A minibinder for a cyclo-malto-dextrinase C-terminal domain protein

The starting design is a 70-residue minibinder that finds no dependable position on its target, a cyclo-malto-dextrinase C-terminal domain-containing protein from Bacteroidaceae. All structures and binding outcomes here come from computed models of the complex, not from measurement.

Target sequence: MEKKTVKYHIPQHGIYMYARTNSGKTELIVLNSTNTEQVVANKYYRMMTNDSKSGKELVSGKKIDLTRNMTVGARQSLIIEL

Starting design: MKTKEEIIEERKREARKALEIYKKKAKEEGYKYMKVREYDYLGGLMLEADISNEEDEEIEENEEYYKFKN

Predicted complex (target, then binder):
Amino acid sequence: MEKKTVKYHIPQHGIYMYARTNSGKTELIVLNSTNTEQVVANKYYRMMTNDSKSGKELVSGKKIDLTRNMTVGARQSLIIEL
Amino acid sequence: MKTKEEIIEERKREARKALEIYKKKAKEEGYKYMKVREYDYLGGLMLEADISNEEDEEIEENEEYYKFKN
């Protein structure tokens, strides 16, 4: 029976990151629970992306560059397929 | 102004809330075991969880091991 690995990371106040891998596919969920837009430096989140250079944000359908700092708007949630 | 220690403690509380949510979800999905590792990374708190139906007898000192009753 296959084992699942889930990672949780709080790189800075109010930013919650969750990574789940299922059948070789990884989803990264990012939540900014504050009322202020925040920027997460790449070095503080890259351990969650397994060195992937890009991902698809599933709500917007847009490509996210995972080699740069990540901007998360006030109270924004991102679901990024790696 | 929050001290470094206050920030760390706040992050631990937030991580433990998230962990509780995932424990409930793993139990609801029918998994029997969850092994959690906690460590500090670049001033951020990391929690990693392995969820499985096979018992793991090799549990390290920085790991917490949960058996769910279903």
């Amino acid at each position: 029976m296959e084992k699942k690995t889930v990672k949780y990371h709080i790189p800075q106040h109010g930013i919650y990151m969750y990574a789940r891998t299922n059948s070789g596919k990884t989803e990264l969920i990012v939540l900014n629970s504050t009322n202020t837009e925040q920027v997460v430096a790449n070095k503080y989140y890259r351990m969650m992306t397994n060195d992937s250079k890009s991902g698809k944000e599933l709500v917007s359908g847009k490509k996210i560059d995972l080699t740069r700092n990540m901007t998360v708007g006030a109270r924004q949630s991102l679901i990024i397929e790696l | 102004m929050k001290t470094k220690e206050e920030i760390i403690e706040e992050r631990k509380r937030e991580a433990r809330k998230a962990l509780e949510i995932y424990k409930k979800k793993a139990k609801e999905e029918g998994y029997k075991y969850m092994k959690v590792r906690e460590y500090d990374y670049l001033g951020g708190l990391m929690l990693e969880a392995d969820i499985s139906n096979e018992e793991d007898e090799e549990i390290e000192e920085n790991e917490e091991y949960y058996k769910f009753k279903n």

Each mutant is made from the current lead, the best binder design so far.

With Tyr22 to Ile, Ala49 to Glu and Glu55 to Pro in place, the target is predicted to be engaged worse than by the starting design. The mutations shrink a side chain in the first helix, add charge to the second strand and stiffen a loop. Neither design docks reliably, so contacts cannot explain the decline.

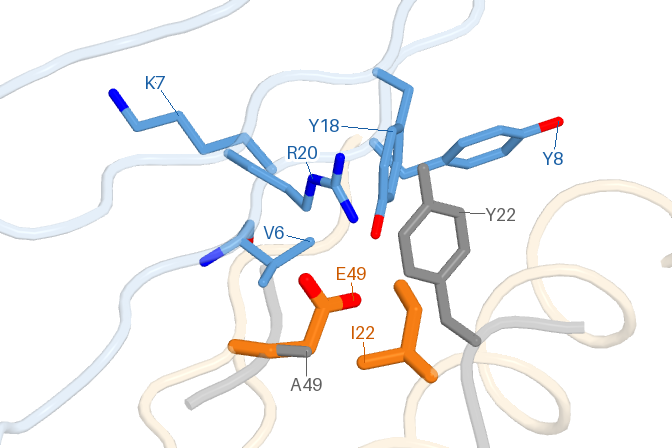
Ala49 to Glu and Tyr22 to Ile, with old side chains gray, new ones orange, and target Val6, Lys7, Tyr8, Tyr18 and Arg20 blue. The close-ups each come from a single predicted structure, whose polar contacts are dashed; the description keeps to bonds found in a majority of the models.

Of the starting design and the Tyr39 to Lys mutant, neither is clearly the better predicted binder. A flexible, positive side chain replaces a ring in the first strand, and the binder's placement stays uncertain.

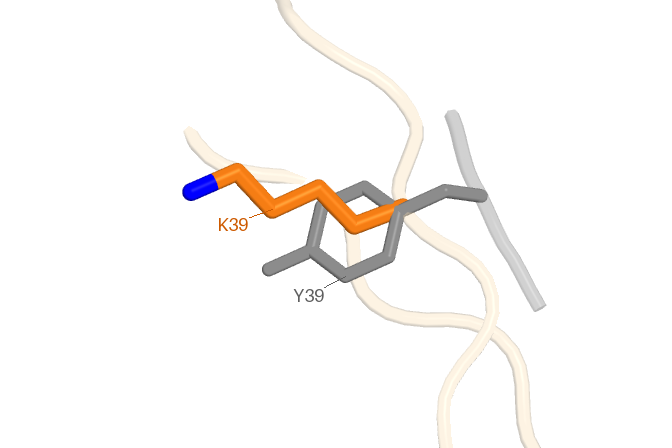
Tyr39 to Lys, with no target residue near enough to draw.

The Asp50 to Thr mutant is computed to perform much like the starting design. Threonine generally suits strands, but here in the second strand it brings no defined interface.

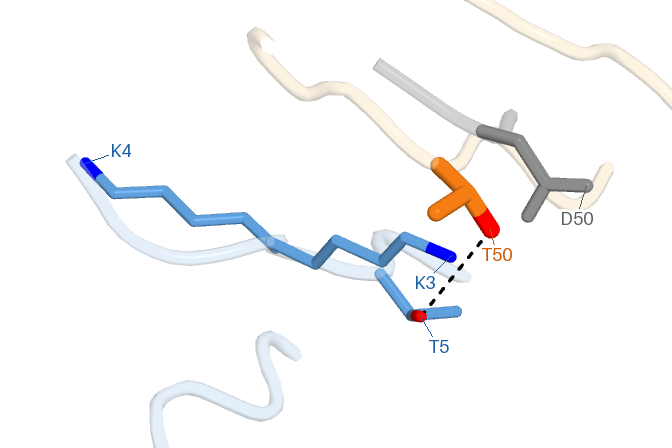
Asp50 to Thr, with target Lys3, Lys4 and Thr5.

Leu47 to Pro with Asn53 to Gln makes predicted binding weaker. There are no trustworthy contacts to compare, though proline in the second strand is plausibly more disruptive than a longer amide in a loop.

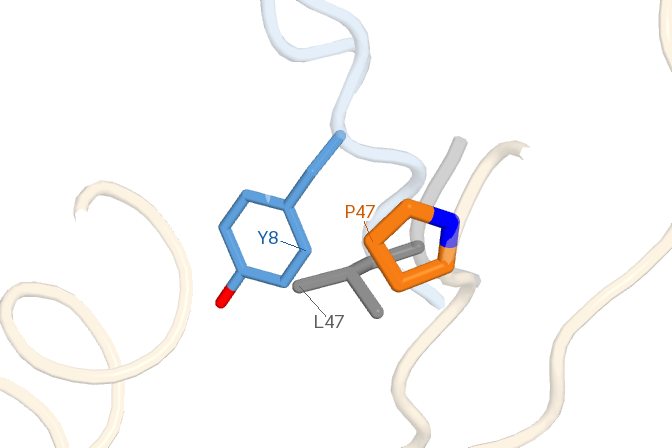
Leu47 to Pro, with target Tyr8.

With Leu42 to Phe and Glu54 to Arg in place, the modelled target is engaged about as well as before. An added ring and a reversed charge, both in loops, leave the docking unresolved. The starting design remains the current lead.

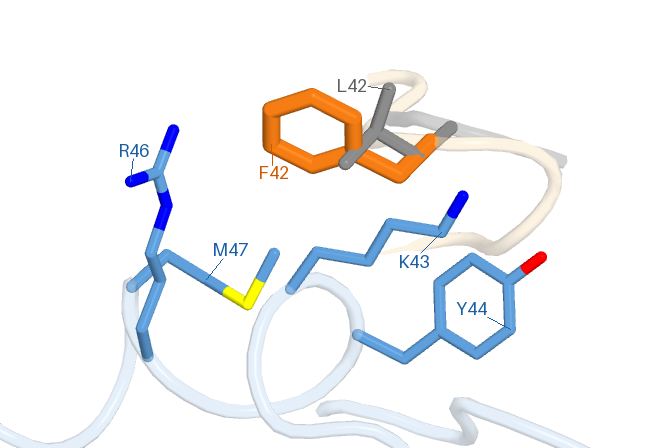
Leu42 to Phe, with target Lys43, Tyr44, Arg46 and Met47.

Between the current lead and the mutant carrying Tyr22 to Phe, Leu42 to Phe and Ala49 to Met, the better predicted binder is the mutant, by far. A defined complex now appears. Binder Phe22 rests against target Val6, Tyr8 and Tyr18, all in strands, while Phe42 meets Lys43 and Tyr44 on a target helix. Binder Met49 lies against target Val6, and their backbones share a hydrogen bond.

Removing a hydroxyl at 22 and lengthening the side chain at 49 may create a continuous nonpolar surface around target Val6. No mutation can be credited alone, although Phe42 was insufficient in the preceding mutant. All three are carried forward.

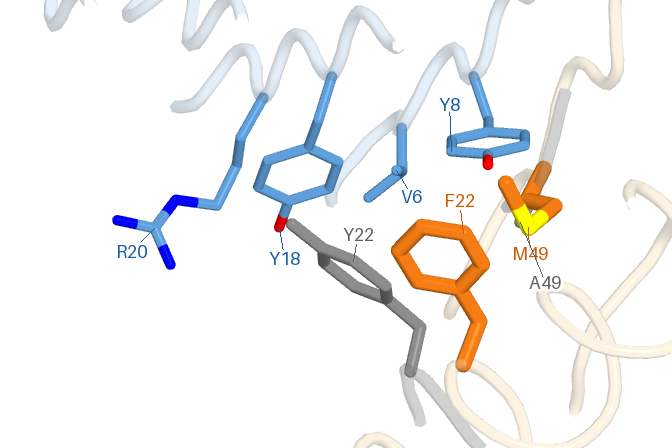
Tyr22 to Phe and Ala49 to Met, with target Val6, Tyr8, Tyr18 and Arg20.

The Glu48 to His mutant is predicted to outperform the current lead. In the binder's second strand, the glutamate lies against target Lys7, whereas histidine leans on target Thr5. A compact, largely neutral ring may fit better here, but the contacts do not show why giving up an acid beside a lysine should help. His48 is kept.

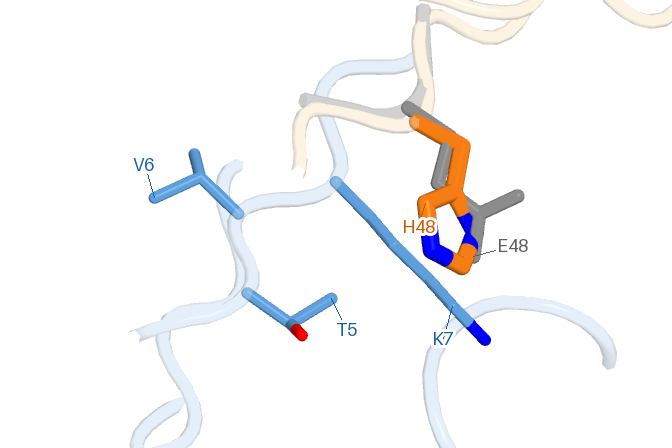
Glu48 to His, with target Thr5, Val6 and Lys7.

Met46 to Phe with Met49 to Ala makes predicted binding far weaker. In the current lead's second strand, Met46 nestles among target His9, Met47 and Met48, and Met49 covers target Val6. The mutant has no reliable placement. A rigid ring may crowd the first site, or alanine may leave the second underfilled.

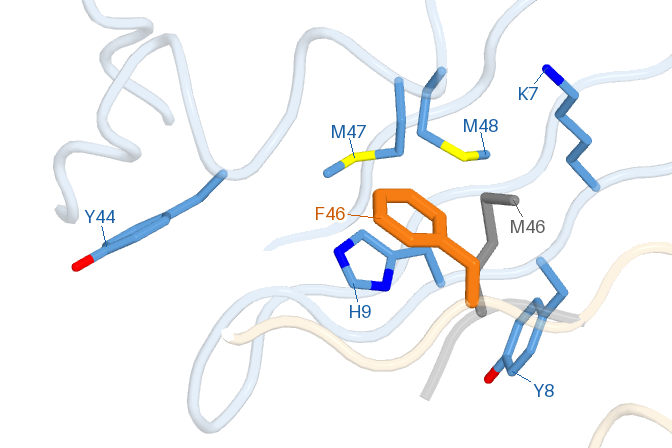
Met46 to Phe, laid onto the earlier design's pose, with target residues including His9, Met47 and Met48.

With Thr3 to Ser and Met49 to Ala in place, the target is predicted to be engaged far worse than by the current lead. The defined complex is again lost. Binder Thr3 sits in a loop without lasting target contact, so suspicion falls on position 49. Alanine could make the same backbone hydrogen bond to target Val6, which suggests that the methionine side chain itself matters.

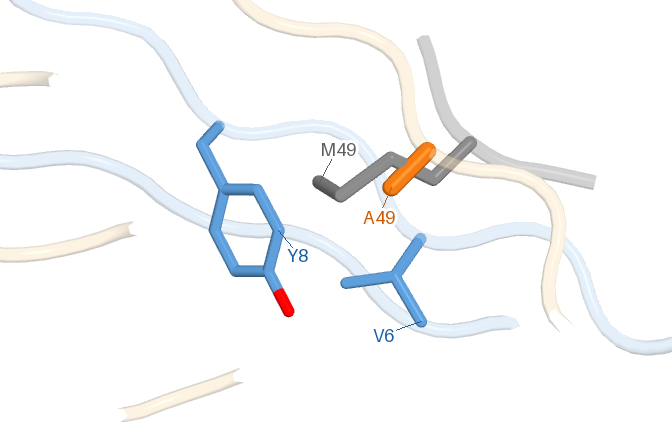
Met49 to Ala, with target Val6 and Tyr8.

Of the current lead and the mutant with Phe22 to Ile and His48 to Glu, the current lead is expected to bind better. Ile22 keeps target Tyr18 but misses Val6 and Tyr8, perhaps because it lacks the ring's reach. Position 48 moves back from target Thr5 to Lys7, undoing an earlier gain, and binder Met46 loses touch with target Met48. Isoleucine's own share of the decline is unclear.

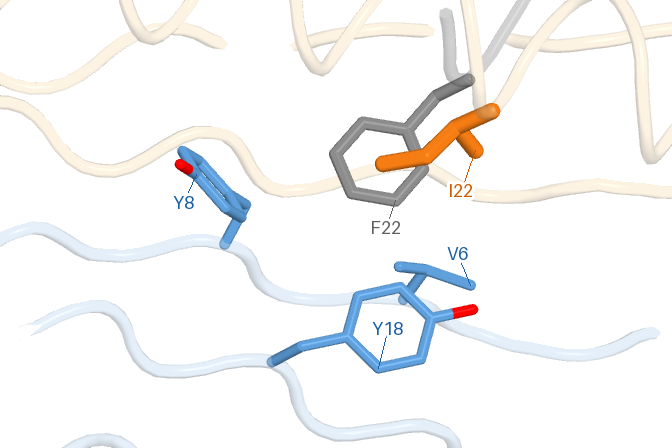
Phe22 to Ile, with target Val6, Tyr8 and Tyr18.

The mutant combining Glu14 to Leu, Phe22 to Leu and Phe42 to Leu falls far short of the current lead in the models. Position 14, in the first helix, trades a hydrogen bond to target Tyr16 for nonpolar contact with Ile10. Leu42 still meets target Lys43 and Tyr44. Leu22, like isoleucine, retains only target Tyr18, so uncovering Val6 and Tyr8 is a plausible cost, though not an isolated one.

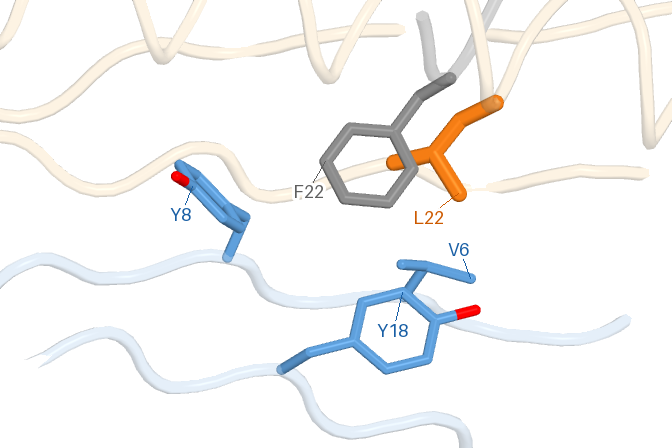
Phe22 to Leu, with target Val6, Tyr8 and Tyr18.

Together, Ala15 to Ile, Met46 to Tyr and Asp50 to Tyr make computed binding much weaker. Ala15 of the first helix only grazes target Tyr8 and Ile10, whereas Ile15 presses on Tyr8; meanwhile binder Leu47 loses its packing against that ring. Tyr46 adds target Lys7 to methionine's partners. Tyr50 stays against target Lys3 but lacks aspartate's hydrogen bond to Thr5. The added bulk may displace useful contacts as it creates others.

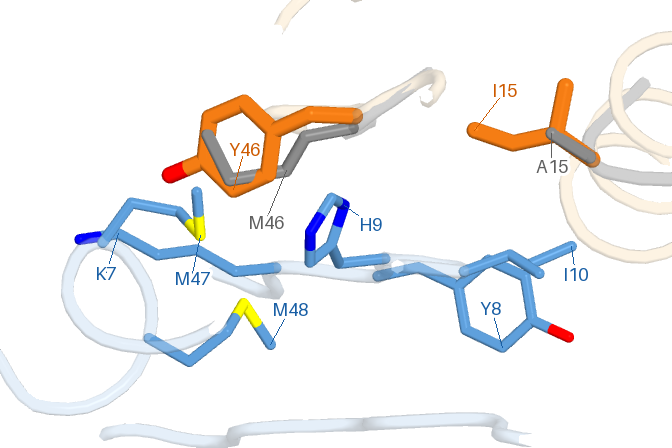
Met46 to Tyr and Ala15 to Ile, with target Lys7, Tyr8, His9, Ile10, Met47 and Met48.

With Leu47 to Pro and Ile51 to Ser in place, predicted engagement is far poorer than with the current lead. Leu47 and Ile51 pair backbone to backbone with target Tyr8 and Lys4, respectively, and also lie against them. The mutant no longer docks convincingly. Proline lacks an amide hydrogen and distorts strands, while serine offers little nonpolar surface, so either could undermine the pairing.

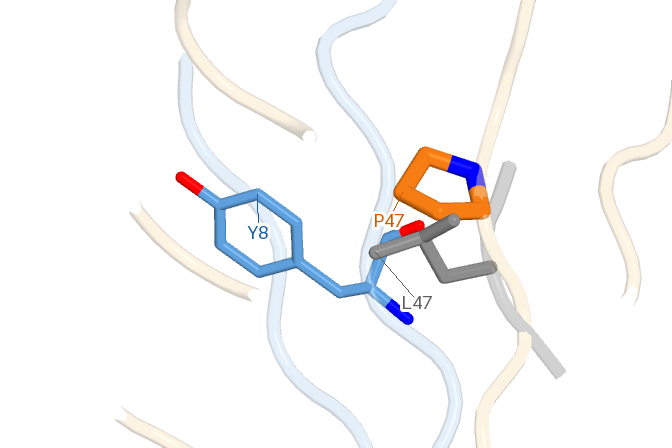
Leu47 to Pro, laid onto the earlier design's pose, with target Tyr8.

Between the current lead and the mutant with Phe42 to Leu and Met49 to Glu, the current lead is much the better predicted binder. The mutant's position becomes uncertain, and with it the contacts to target Lys43, Tyr44 and Val6. Burying a carboxylate against Val6 is the likelier difficulty, since another mutant kept a defined complex with Leu42.

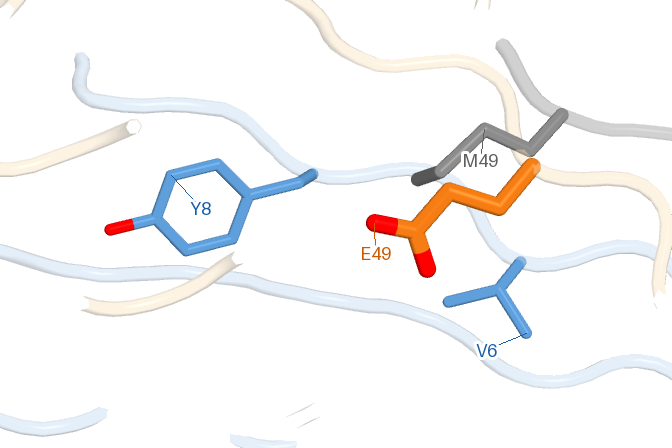
Met49 to Glu, with target Val6 and Tyr8.

The mutant bearing Arg11 to Phe, Phe42 to Val and Asp50 to Leu is computed to underperform the current lead severely. Before the change, Arg11 of the first helix lies along target Ile10 and Gln12, Phe42 meets the target helix, and Asp50 touches target Lys3 and hydrogen-bonds to Thr5. Afterward no dependable arrangement remains. Lost polar groups or the smaller loop residue could be responsible.

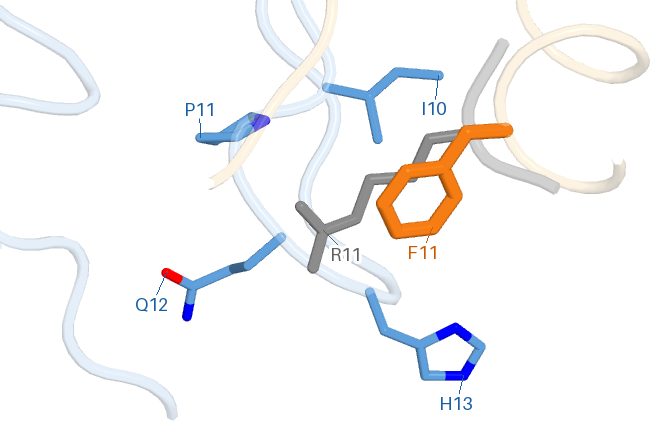
Arg11 to Phe, with target Ile10, Pro11, Gln12 and His13.

Met46 to Asp makes predicted binding far weaker. This mutation alone is enough to unsettle the complex. Methionine fills the space by target His9, Met47 and Met48, and a short, charged side chain probably can neither fill that largely nonpolar site nor repay the cost of shedding its water.

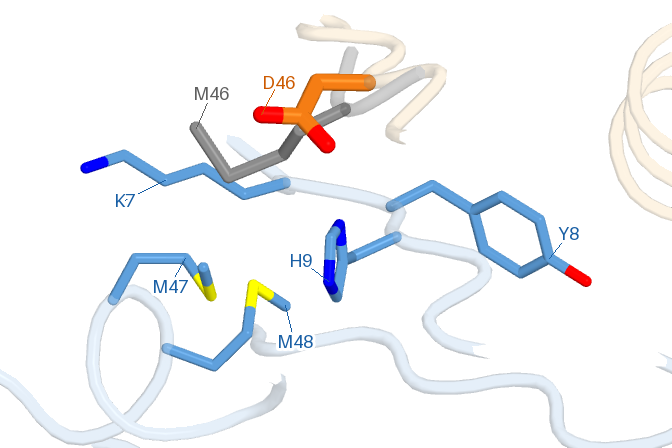
Met46 to Asp, with target residues including His9, Met47 and Met48.

With Glu14 to Val, Phe22 to Trp and Met49 to Phe in place, the target is expected to be engaged far worse than by the current lead. Val14 exchanges the hydrogen bond to target Tyr16 for packing against Tyr8, Ile10 and Tyr16. Trp22 keeps target Val6 and Tyr18 but loses Tyr8, while Phe49 preserves methionine's contacts with Val6.

Elsewhere, binder Lys2 reaches target His13, and binder Glu10 and Leu45 gain hydrogen bonds to target Tyr16 and Ile10, respectively. However, binder Phe42 loses its packing against target Lys43, as does Ile51 against target Lys4. Larger rings around Val6 may shift the whole binder, at a cost that the new contacts do not offset.

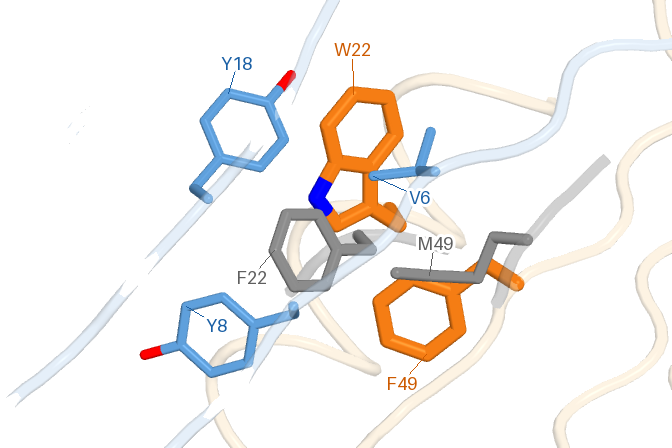
Met49 to Phe and Phe22 to Trp, with target Val6, Tyr8 and Tyr18.

Of the current lead and the mutant with Phe42 to Leu and Asp50 to Glu, the better modelled binder is the current lead. Leu42 retains target Lys43 and Tyr44. Glu50 stays against target Lys3 and forms a salt bridge with it, but gives up the hydrogen bond to Thr5. The ion pair apparently does not compensate for that lost bond, the lost ring, or both.

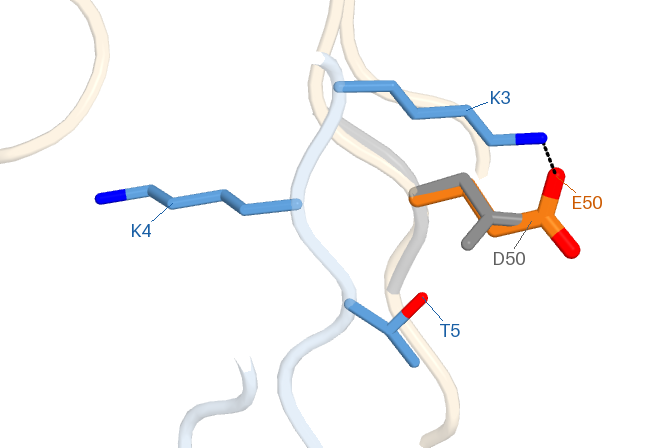
Asp50 to Glu, with target Lys3, Lys4 and Thr5.

The mutant with Glu14 to Leu and Met46 to Leu is predicted to outperform the current lead. Leu14 gives up the hydrogen bond to target Tyr16 and settles against Ile10. Leu46 keeps target His9, Met47 and Met48, and binder Tyr41 gains hydrogen bonds to the backbone of target Arg46 and Met47.

Leucine at 46 may preserve the nonpolar fit while letting Tyr41 approach the target helix, although the two mutations are not separated. Leu14 also occurred in a much poorer mutant, which now suggests that the accompanying changes at 22 and 42 were the trouble there. Both new leucines are kept.

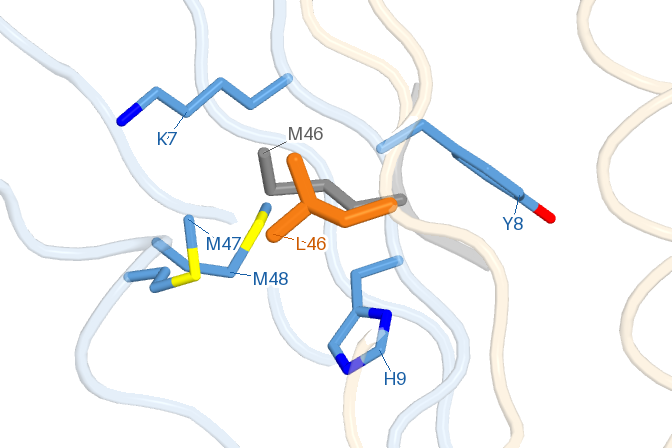
Met46 to Leu, with target residues including His9, Met47 and Met48.

This mutant is the best design overall, with far better predicted binding than the start. It carries Glu14 to Leu, Tyr22 to Phe, Leu42 to Phe, Met46 to Leu, Glu48 to His and Ala49 to Met.

Final design: MKTKEEIIEERKRLARKALEIFKKKAKEEGYKYMKVREYDYFGGLLLHMDISNEEDEEIEENEEYYKFKN

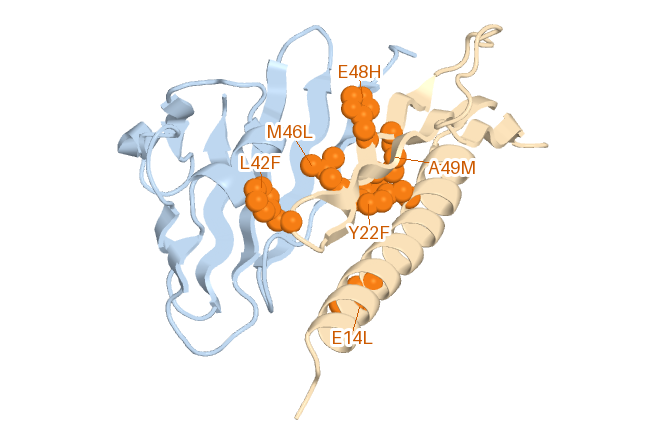
The whole final complex, with the target pale blue, the binder pale orange and side chains that differ from the start as orange spheres.

The predictions favor a binder that extends the target's sheet, pairing the backbones of binder Leu47, Met49 and Ile51 with target Tyr8, Val6 and Lys4. Along that strand they favor methionine at 49 over target Val6, and leucine or methionine at 46 against target His9, Met47 and Met48. Histidine at 48 and aspartate at 50 suit the space beside target Thr5.

Around the strand, the favored design spans target Val6, Tyr8 and Tyr18 with phenylalanine at 22. It meets target Ile10 with Leu14 and with Arg11, which also hydrogen-bonds to the backbone of that target loop. Aromatic side chains at 39, 41 and 42 cover the target helix, with Tyr41 adding hydrogen bonds to its backbone.

The clearest thing to avoid is aspartate at 46. On evidence from combined mutations, the predictions also disfavor proline at 47, alanine or glutamate at 49, rings at 46 or 49, and aliphatic side chains or tryptophan at 22. They favor an unbroken pairing strand supported by nonpolar side chains that fill each site without crowding it.